Mutations at the interface between a minibinder and rice Expansin-B6

The starting design is a 63-residue minibinder with a short strand and three helices. It sits with its strand paired along an edge of the target, the expansin-like EG45 domain of Expansin-B6 from Oryza sativa subsp. japonica. All structures and binding effects described here come from computation rather than experiment.

Target sequence: GGACGFKNVNQYPFSSMTSCGNEPIFKDGKGCGSCYQIRCNKDPSCSGNIETVIITDMNYYPVARYHFDLSGTAFGAMAKPGLNDKLRHSGIIDIQFRRVPCNYPGL

Starting design: EWHPSRIMNFEPEHKKDPKLFYEKILSYEKKLKETGEDDPENKEFLKNMKKTYKKMVKKLKKQ

Computed backbone of the complex, before any changes:
Amino acid sequence: GGACGFKNVNQYPFSSMTSCGNEPIFKDGKGCGSCYQIRCNKDPSCSGNIETVIITDMNYYPVARYHFDLSGTAFGAMAKPGLNDKLRHSGIIDIQFRRVPCNYPGL
Amino acid sequence: EWHPSRIMNFEPEHKKDPKLFYEKILSYEKKLKETGEDDPENKEFLKNMKKTYKKMVKKLKKQ
């Protein structure tokens, strides 16, 4: 279950809507279980839909100041129906994010 | 409220193999130049991805 120690993140309630966070997000573990809304709307394959992910792991890639390494499920949720593969091959994707309260049962 | 960021999709096999990771970075760099999207922020993103590649190679040499 990643650096945060969550079990079975592919099952209810997370249902694979998870992400790694880099240092400003993960905060040496203090960011574990934090929730973020994420969307993309610049790329033609982006749906613009808002998706919620929970931080379950760390990444140490200094890619951006705030970097999300989304699960495949969470990444695919940003795409229009049928355009998941196209979005995955678009390259660098502009996203927007914000911290939100989690709404998971038992957490 | 909303904050910007940038991400790049990586499959698990790209994360395991520094050569594939780097090839993906170069492919996207070329694509950005062809589409005119190689602005300073995208250039900085790619620069940071190349630093990540160096860390991957360094880690493998320690194994």

Binder residues H3, S5 and I7 form backbone hydrogen bonds with target F97, I95 and I93. At one end of this strand, W2 lies against target Q37, R39, I50 and Q96 to R98. At the other, I7 meets a hydrophobic patch of target F68, L70, F75 and I95, and the nearby N9 reaches target F75 and R88. The binder's second helix rests on the target loop from R88 to I92, while its third covers target I92 and Y61 to V63. Each step applies a set of binder mutations to the best design so far.

Step 1 introduces M8F, N9E and N48E, and the modelled interaction gets weaker. Beforehand, M8 touches target I92, N9 hydrogen bonds to target R88, and N48 in the third helix bonds to the backbone of target P62 and V63. Glutamate lacks asparagine's hydrogen bond donor, which may matter at position 48, but the mutant cannot be placed reliably enough to tell.

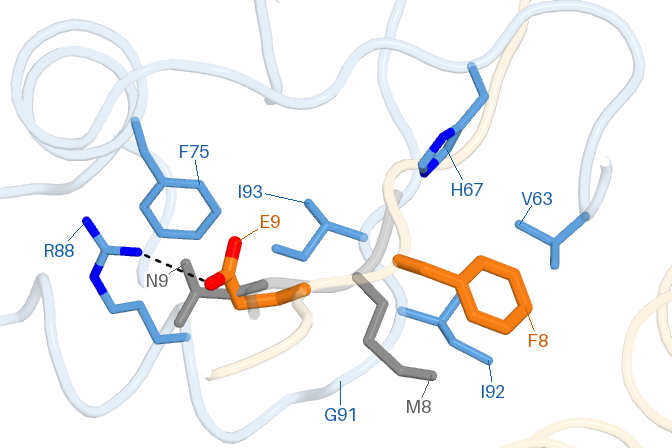
N9E and M8F near target F75, R88 and I92, with old side chains in gray, new ones in orange and target residues in blue. Each close-up shows one of several predicted models, with close polar atoms joined by dashes; the text goes by what most predictions agree on, which may be fewer bonds.

In step 2, M8Q, M49Y and T52L weaken the modelled interaction slightly. The original residues lie against target I92, V63 and Y61, respectively. Glutamine is more polar than methionine and tyrosine less flexible, so either might fit these nonpolar contacts less well, although the new arrangement is uncertain.

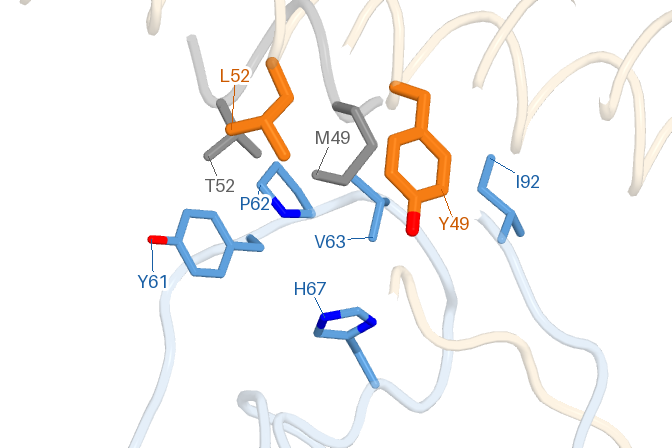
M49Y and T52L beside target Y61, P62 and V63.

Step 3 combines R6P, M8F and T35R, and the modelled interaction gets stronger. In the strand, P6 gives up the salt bridge from R6 to target D94 and only grazes the surface. R35 in the second helix now pairs with D94 and rests against target K42, where threonine had no lasting contact. F8 keeps the contact with target I92 and adds a backbone hydrogen bond to target H67, while binder N9 gains a backbone bond to target G91. The extra backbone bonding and relocated salt bridge may both help. All three mutations carry forward.

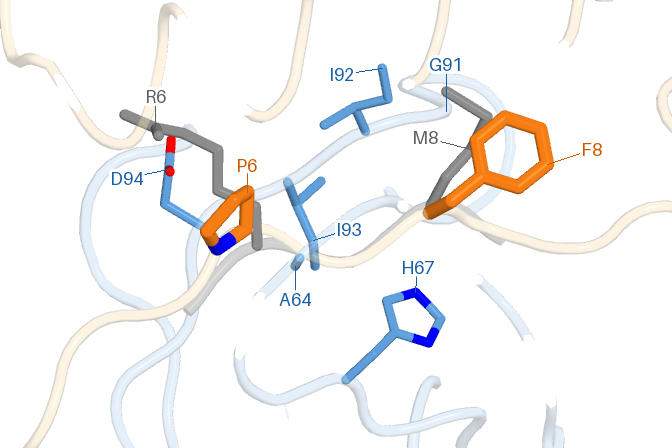
R6P and M8F with target H67, I92 and D94.

With N9D, K15E and K31R in step 4, the modelled interaction becomes much weaker. N9 had touched target F75 and bonded to G91, while K31 in the second helix had paired with target D43 and bonded to the backbone of S90 and I92. Binder K15 had no stable contact. Positions 9 and 31 are thus the likelier causes, but no dependable pose confirms this.

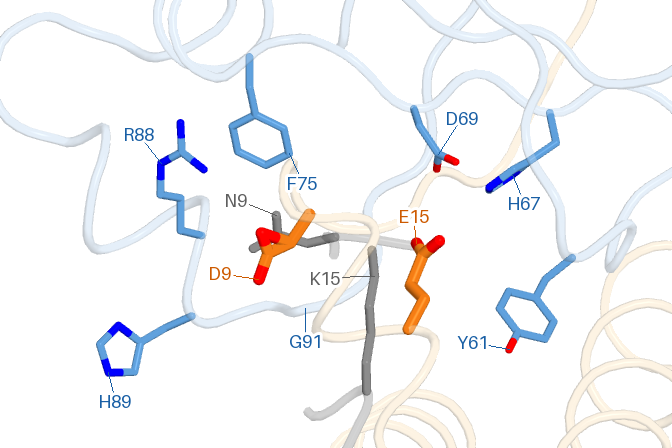
N9D and K15E with target D69, F75, R88 and G91.

Step 5 makes E1V, W2A and F45Q, and the modelled interaction weakens sharply. E1 only brushed the target, but W2 covered a broad surface and F45, in the third helix, lay on target V63, A64 and I92. Removing both aromatic side chains probably costs substantial packing, though the mutant's placement is unresolved.

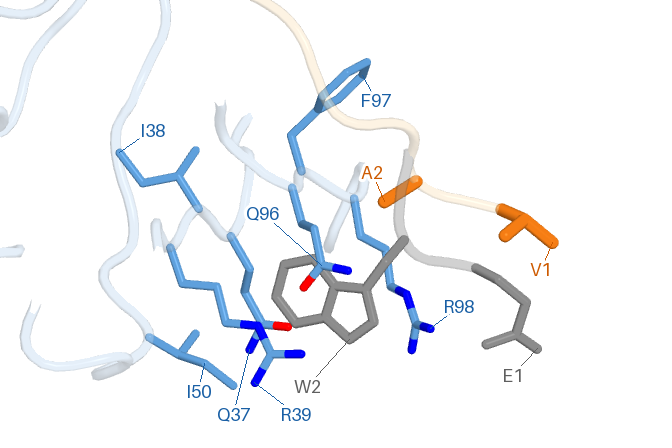
W2A and E1V near target Q37, R39, I50 and R98.

H3T, N9Y and R35D give a weaker modelled interaction in step 6. T3 preserves the backbone bond to target F97. Y9 lies against target G72, F75 and R88 but lacks the bond to G91. D35 loses arginine's contacts with target K42 and D94, and a negative charge is plausibly a poor match for the acidic D94.

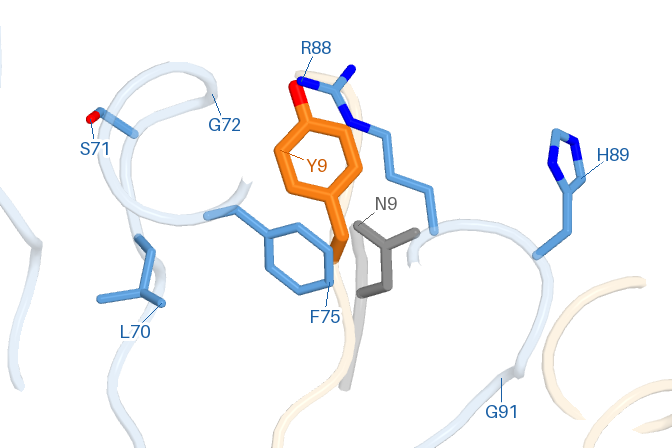
N9Y beside target G72, F75 and R88.

Step 7 brings E1W, S5F and F45V, and the modelled interaction gets much weaker. Position 1 was peripheral, whereas S5 bonded to the backbone of target Y66 and I95. Phenylalanine may be too large for that strand site, and valine may be too small to replace F45 on target V63 and I92. The new contacts cannot be assigned with confidence.

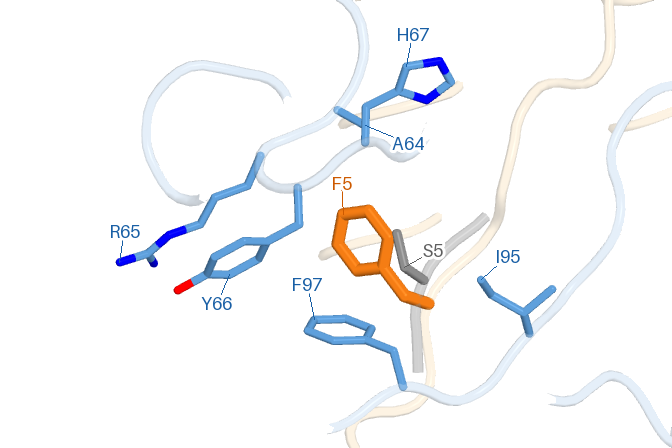
S5F with target Y66, I95 and F97.

In step 8, H3S, F8Y and K31L greatly weaken the modelled interaction. Serine removes the ring that lay on target F97, tyrosine adds a hydroxyl to the ring beside target I92, and leucine cannot reproduce lysine's polar bonds to target D43, S90 and I92. Any of these could contribute, and the model offers no reliable pose to separate them.

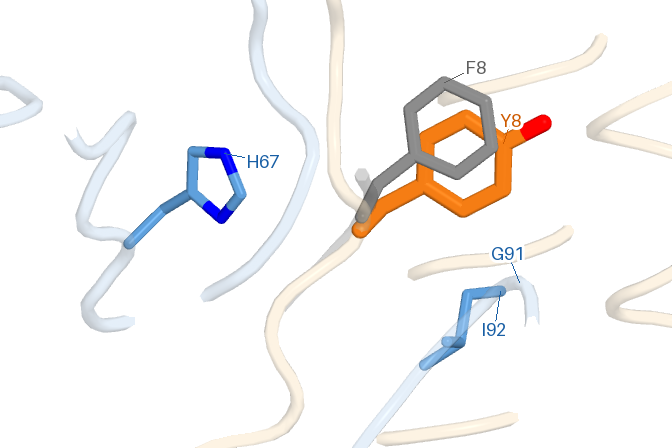
F8Y near target H67, G91 and I92.

Step 9 introduces E11Y, F45W and M49L, leaving the modelled interaction weaker. Loop residue 11 exchanges a salt bridge with target R88 for a bond to its backbone. In the third helix, W45 and L49 both keep target V63 and gain P62, but neither touches I92 any longer. Reduced cover of that hydrophobic side chain may explain part of the loss.

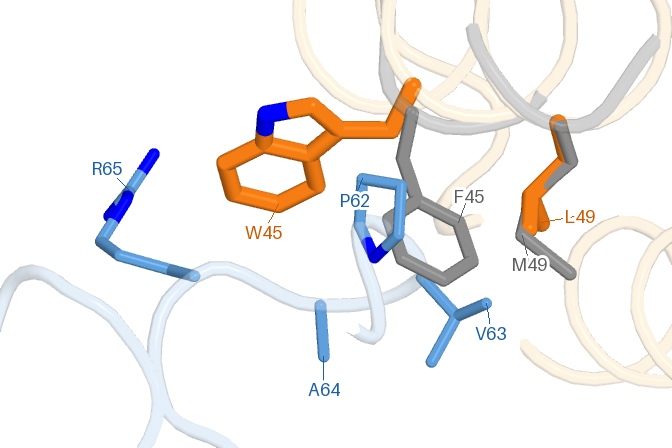
F45W and M49L with target P62 to R65, with the old binder overlaid on the new pose.

After F10E, E37D and M49R in step 10, the modelled interaction is weaker. E10 makes little contact, and the shorter D37 loses the salt bridge from its loop to target K42. R49 hydrogen bonds to target Y61 but leaves V63 and I92. The new bond apparently does not offset the lost packing and charge pairing.

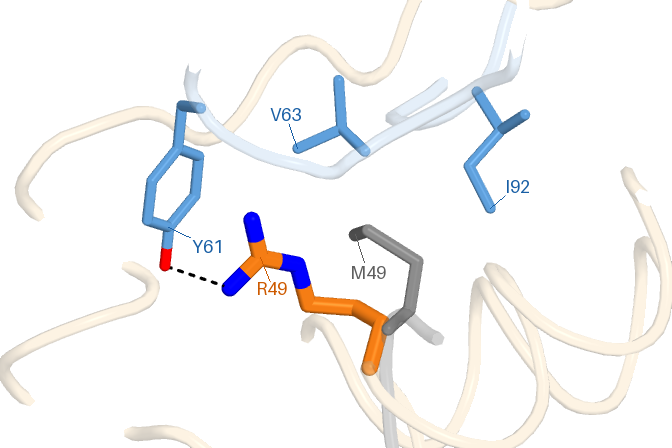
M49R with target Y61, V63 and I92.

Step 11 makes P4S, N9E and T52V, and the modelled interaction gets much stronger. E9 stays against target F75 and trades its backbone bond to G91 for a salt bridge with target R88, which binder E11 relinquishes. In the third helix, V52 meets the ring of target Y61, whereas threonine only grazed target V63. S4, like proline, makes little contact. The charge pair and the nonpolar contact are both plausible contributors, and all three mutations join the best design so far.

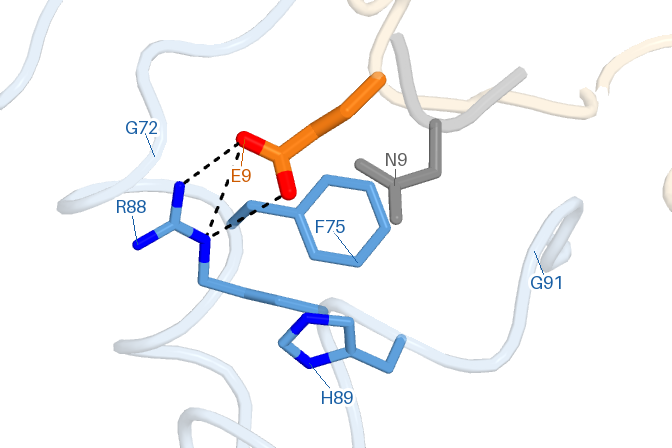
N9E beside target F75, R88 and G91.

In step 12, S5A, I7A and N48E make the modelled interaction weaker. A5 and A7 keep their backbone pairing, and A5 touches target Y66, F68 and F97. However, A7 loses isoleucine's packing against target F68, F75 and I93, probably leaving the hydrophobic patch underfilled. At position 48, the hydrogen bond shifts from the backbone of target V63 to A64.

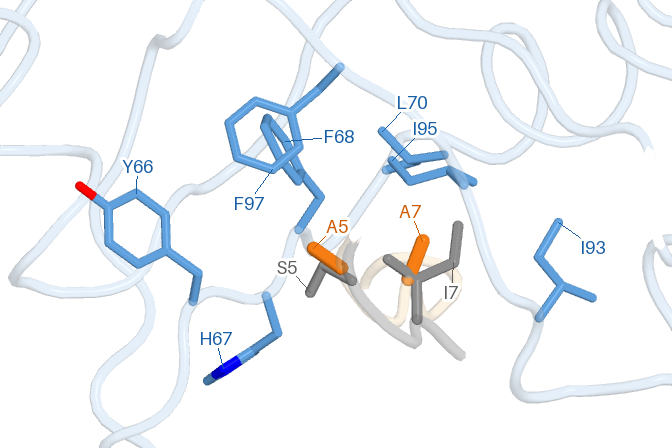
I7A and S5A with target Y66, F68, L70 and I95.

Step 13 combines E1Q, S5A and K24E, and the modelled interaction strengthens. A5 replaces serine's hydrogen bond to target Y66 with packing against that residue, and a methyl group may suit this aromatic site. Binder F8 gains target Y61, and binder F10 gains target G91 and I92. Yet Q1 loses a salt bridge to target R98 and E24 draws away from G91 and I92, so the contacts explain the gain only partly. These mutations are kept.

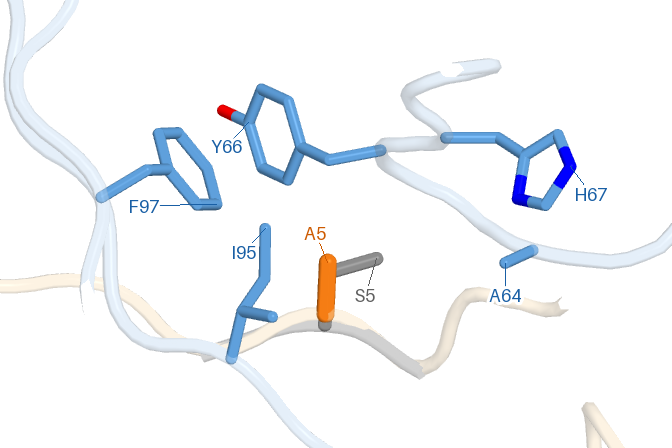
S5A near target Y66, I95 and F97.

With Q1D, K31N and E37W in step 14, the modelled interaction gets far weaker. Q1 had little contact, but K31 bonded to the backbone of target S90 and I92, and E37 paired with target K42. Asparagine may be too short for those bonds, and tryptophan cannot form a salt bridge. Where the mutant sits remains unclear.

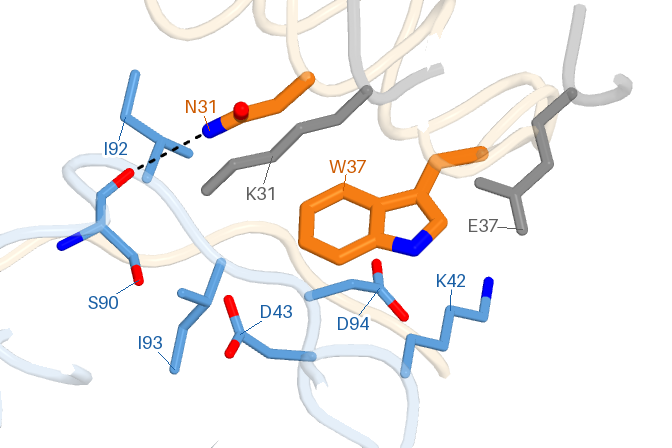
E37W and K31N with target K42, S90, I92 and D94.

Step 15 brings W2E, F8T and F45Q, and the modelled interaction weakens greatly. Three aromatic side chains become polar: W2 on the target strands, F8 on target Y61, H67 and I92, and F45 on target V63 and I92. Lost packing is the likely cause, although the resulting pose is not trustworthy.

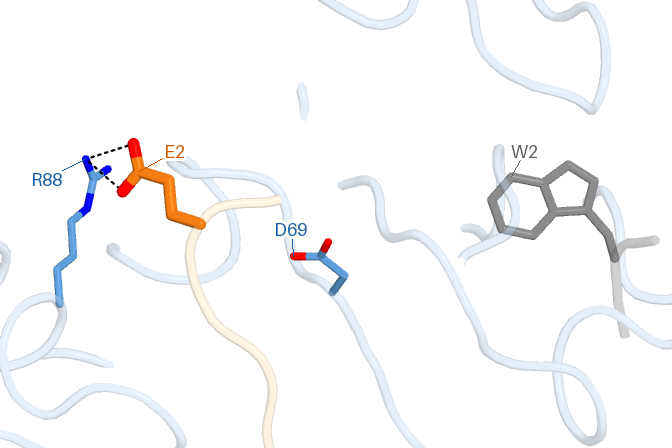
W2E with target D69 and R88, with the old binder overlaid on the new pose.

S4P, E9D and E24D weaken the modelled interaction in step 16. D9 retains both target F75 and the salt bridge to R88, P4 remains marginal, and D24 touches target G91. Elsewhere, binder A5 loses target Y66, and binder F10 moves from target G91 and I92 to Y61 and H67. The mutated residues' own contacts do not explain the result.

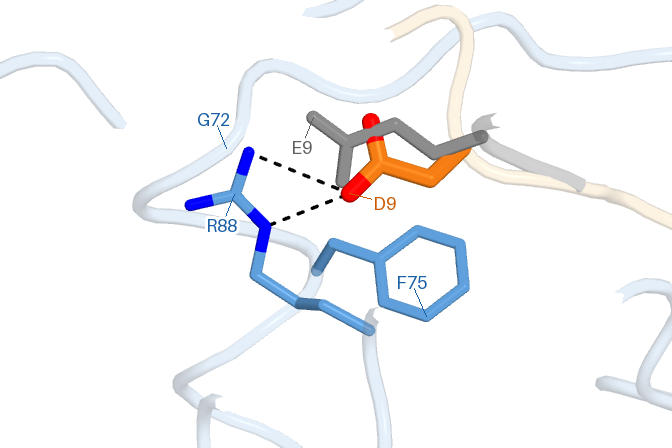
E9D beside target G72, F75 and R88.

Step 17 introduces I7L, F8M and P12A, and the modelled interaction is much weaker. L7 touches the same target residues as isoleucine, and position 12 in the first helix still has no lasting contact. M8 keeps target I92 but loses Y61 and H67, while binder E9 loses target F75. The missing ring may matter, as may isoleucine's preference for strands and proline's rigidity.

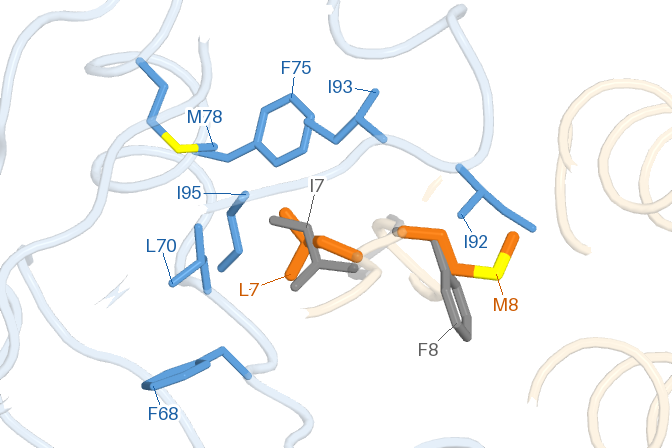
I7L and F8M with target F68, L70, F75 and I92.

In step 18, H3F, A5Y and E9W make the modelled interaction far weaker. F3 and Y5 keep their backbone pairing, with Y5 extending to target A64 and R65. W9 spreads over target S71, G72, F75 and R88 without a salt bridge. Binder I7 loses target F68 and L70, suggesting that the larger neighbors displace it from its patch.

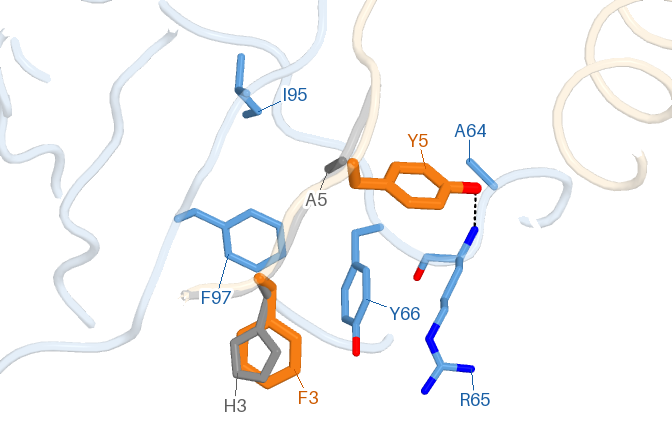
A5Y and H3F near target R65, Y66 and F97.

Step 19 makes H3V, E41T and F45V, and the modelled interaction weakens sharply. V3 keeps the backbone bond to target F97, and position 41 loses only a faint contact with target R65. V45 touches target A64 in place of V63 and I92, while binder I7 loses packing against target F68, F75 and I93. Both the third helix and the strand appear less well seated.

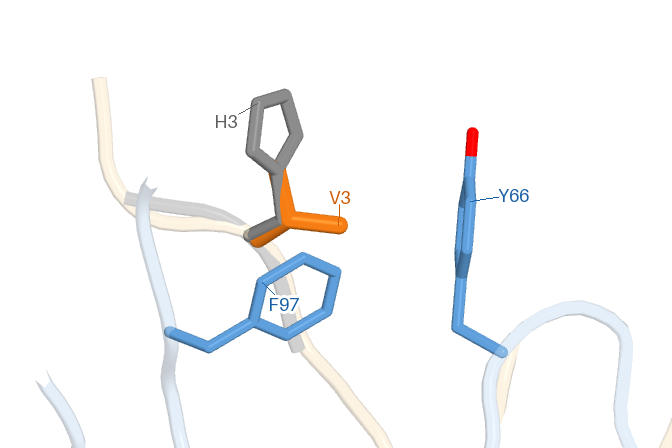
H3V with target Y66 and F97.

The best design overall comes from step 13 and carries E1Q, P4S, S5A, R6P, M8F, N9E, K24E, T35R and T52V. Its modelled interaction is much stronger than that of the starting design, and its interface is predicted with moderate confidence.

Final design: QWHSAPIFEFEPEHKKDPKLFYEEILSYEKKLKERGEDDPENKEFLKNMKKVYKKMVKKLKKQ

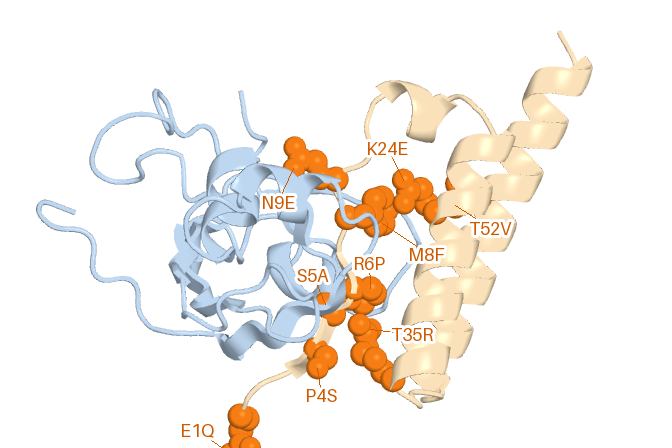
The final complex, with the target in pale blue, the binder in pale orange and side chains that differ from the start as orange spheres.

Because mutations always come in groups, the preferences at single positions are inferences. The predictions favor a binder strand paired with target I93, I95 and F97, with tryptophan at position 2, a small residue at 5 and isoleucine at 7 on the patch around target F68 and F75. Just beyond the strand, they favor phenylalanine at 8 against target Y61, H67 and I92, and glutamate at 9 beside target R88.

In the helical part of the binder, the predictions favor F45, M49 and V52 as nonpolar cover for target I92, V63 and Y61. They also favor long charged side chains, with K31 reaching the backbone of target S90 and I92, R35 paired with target D94, and E37 paired with target K42. They disfavor removing the rings at binder positions 2, 8 and 45, placing a large aromatic at 5 or 9, shrinking residue 7, putting glutamate at 48, and shortening the side chains or losing the charges at 31, 35 and 37.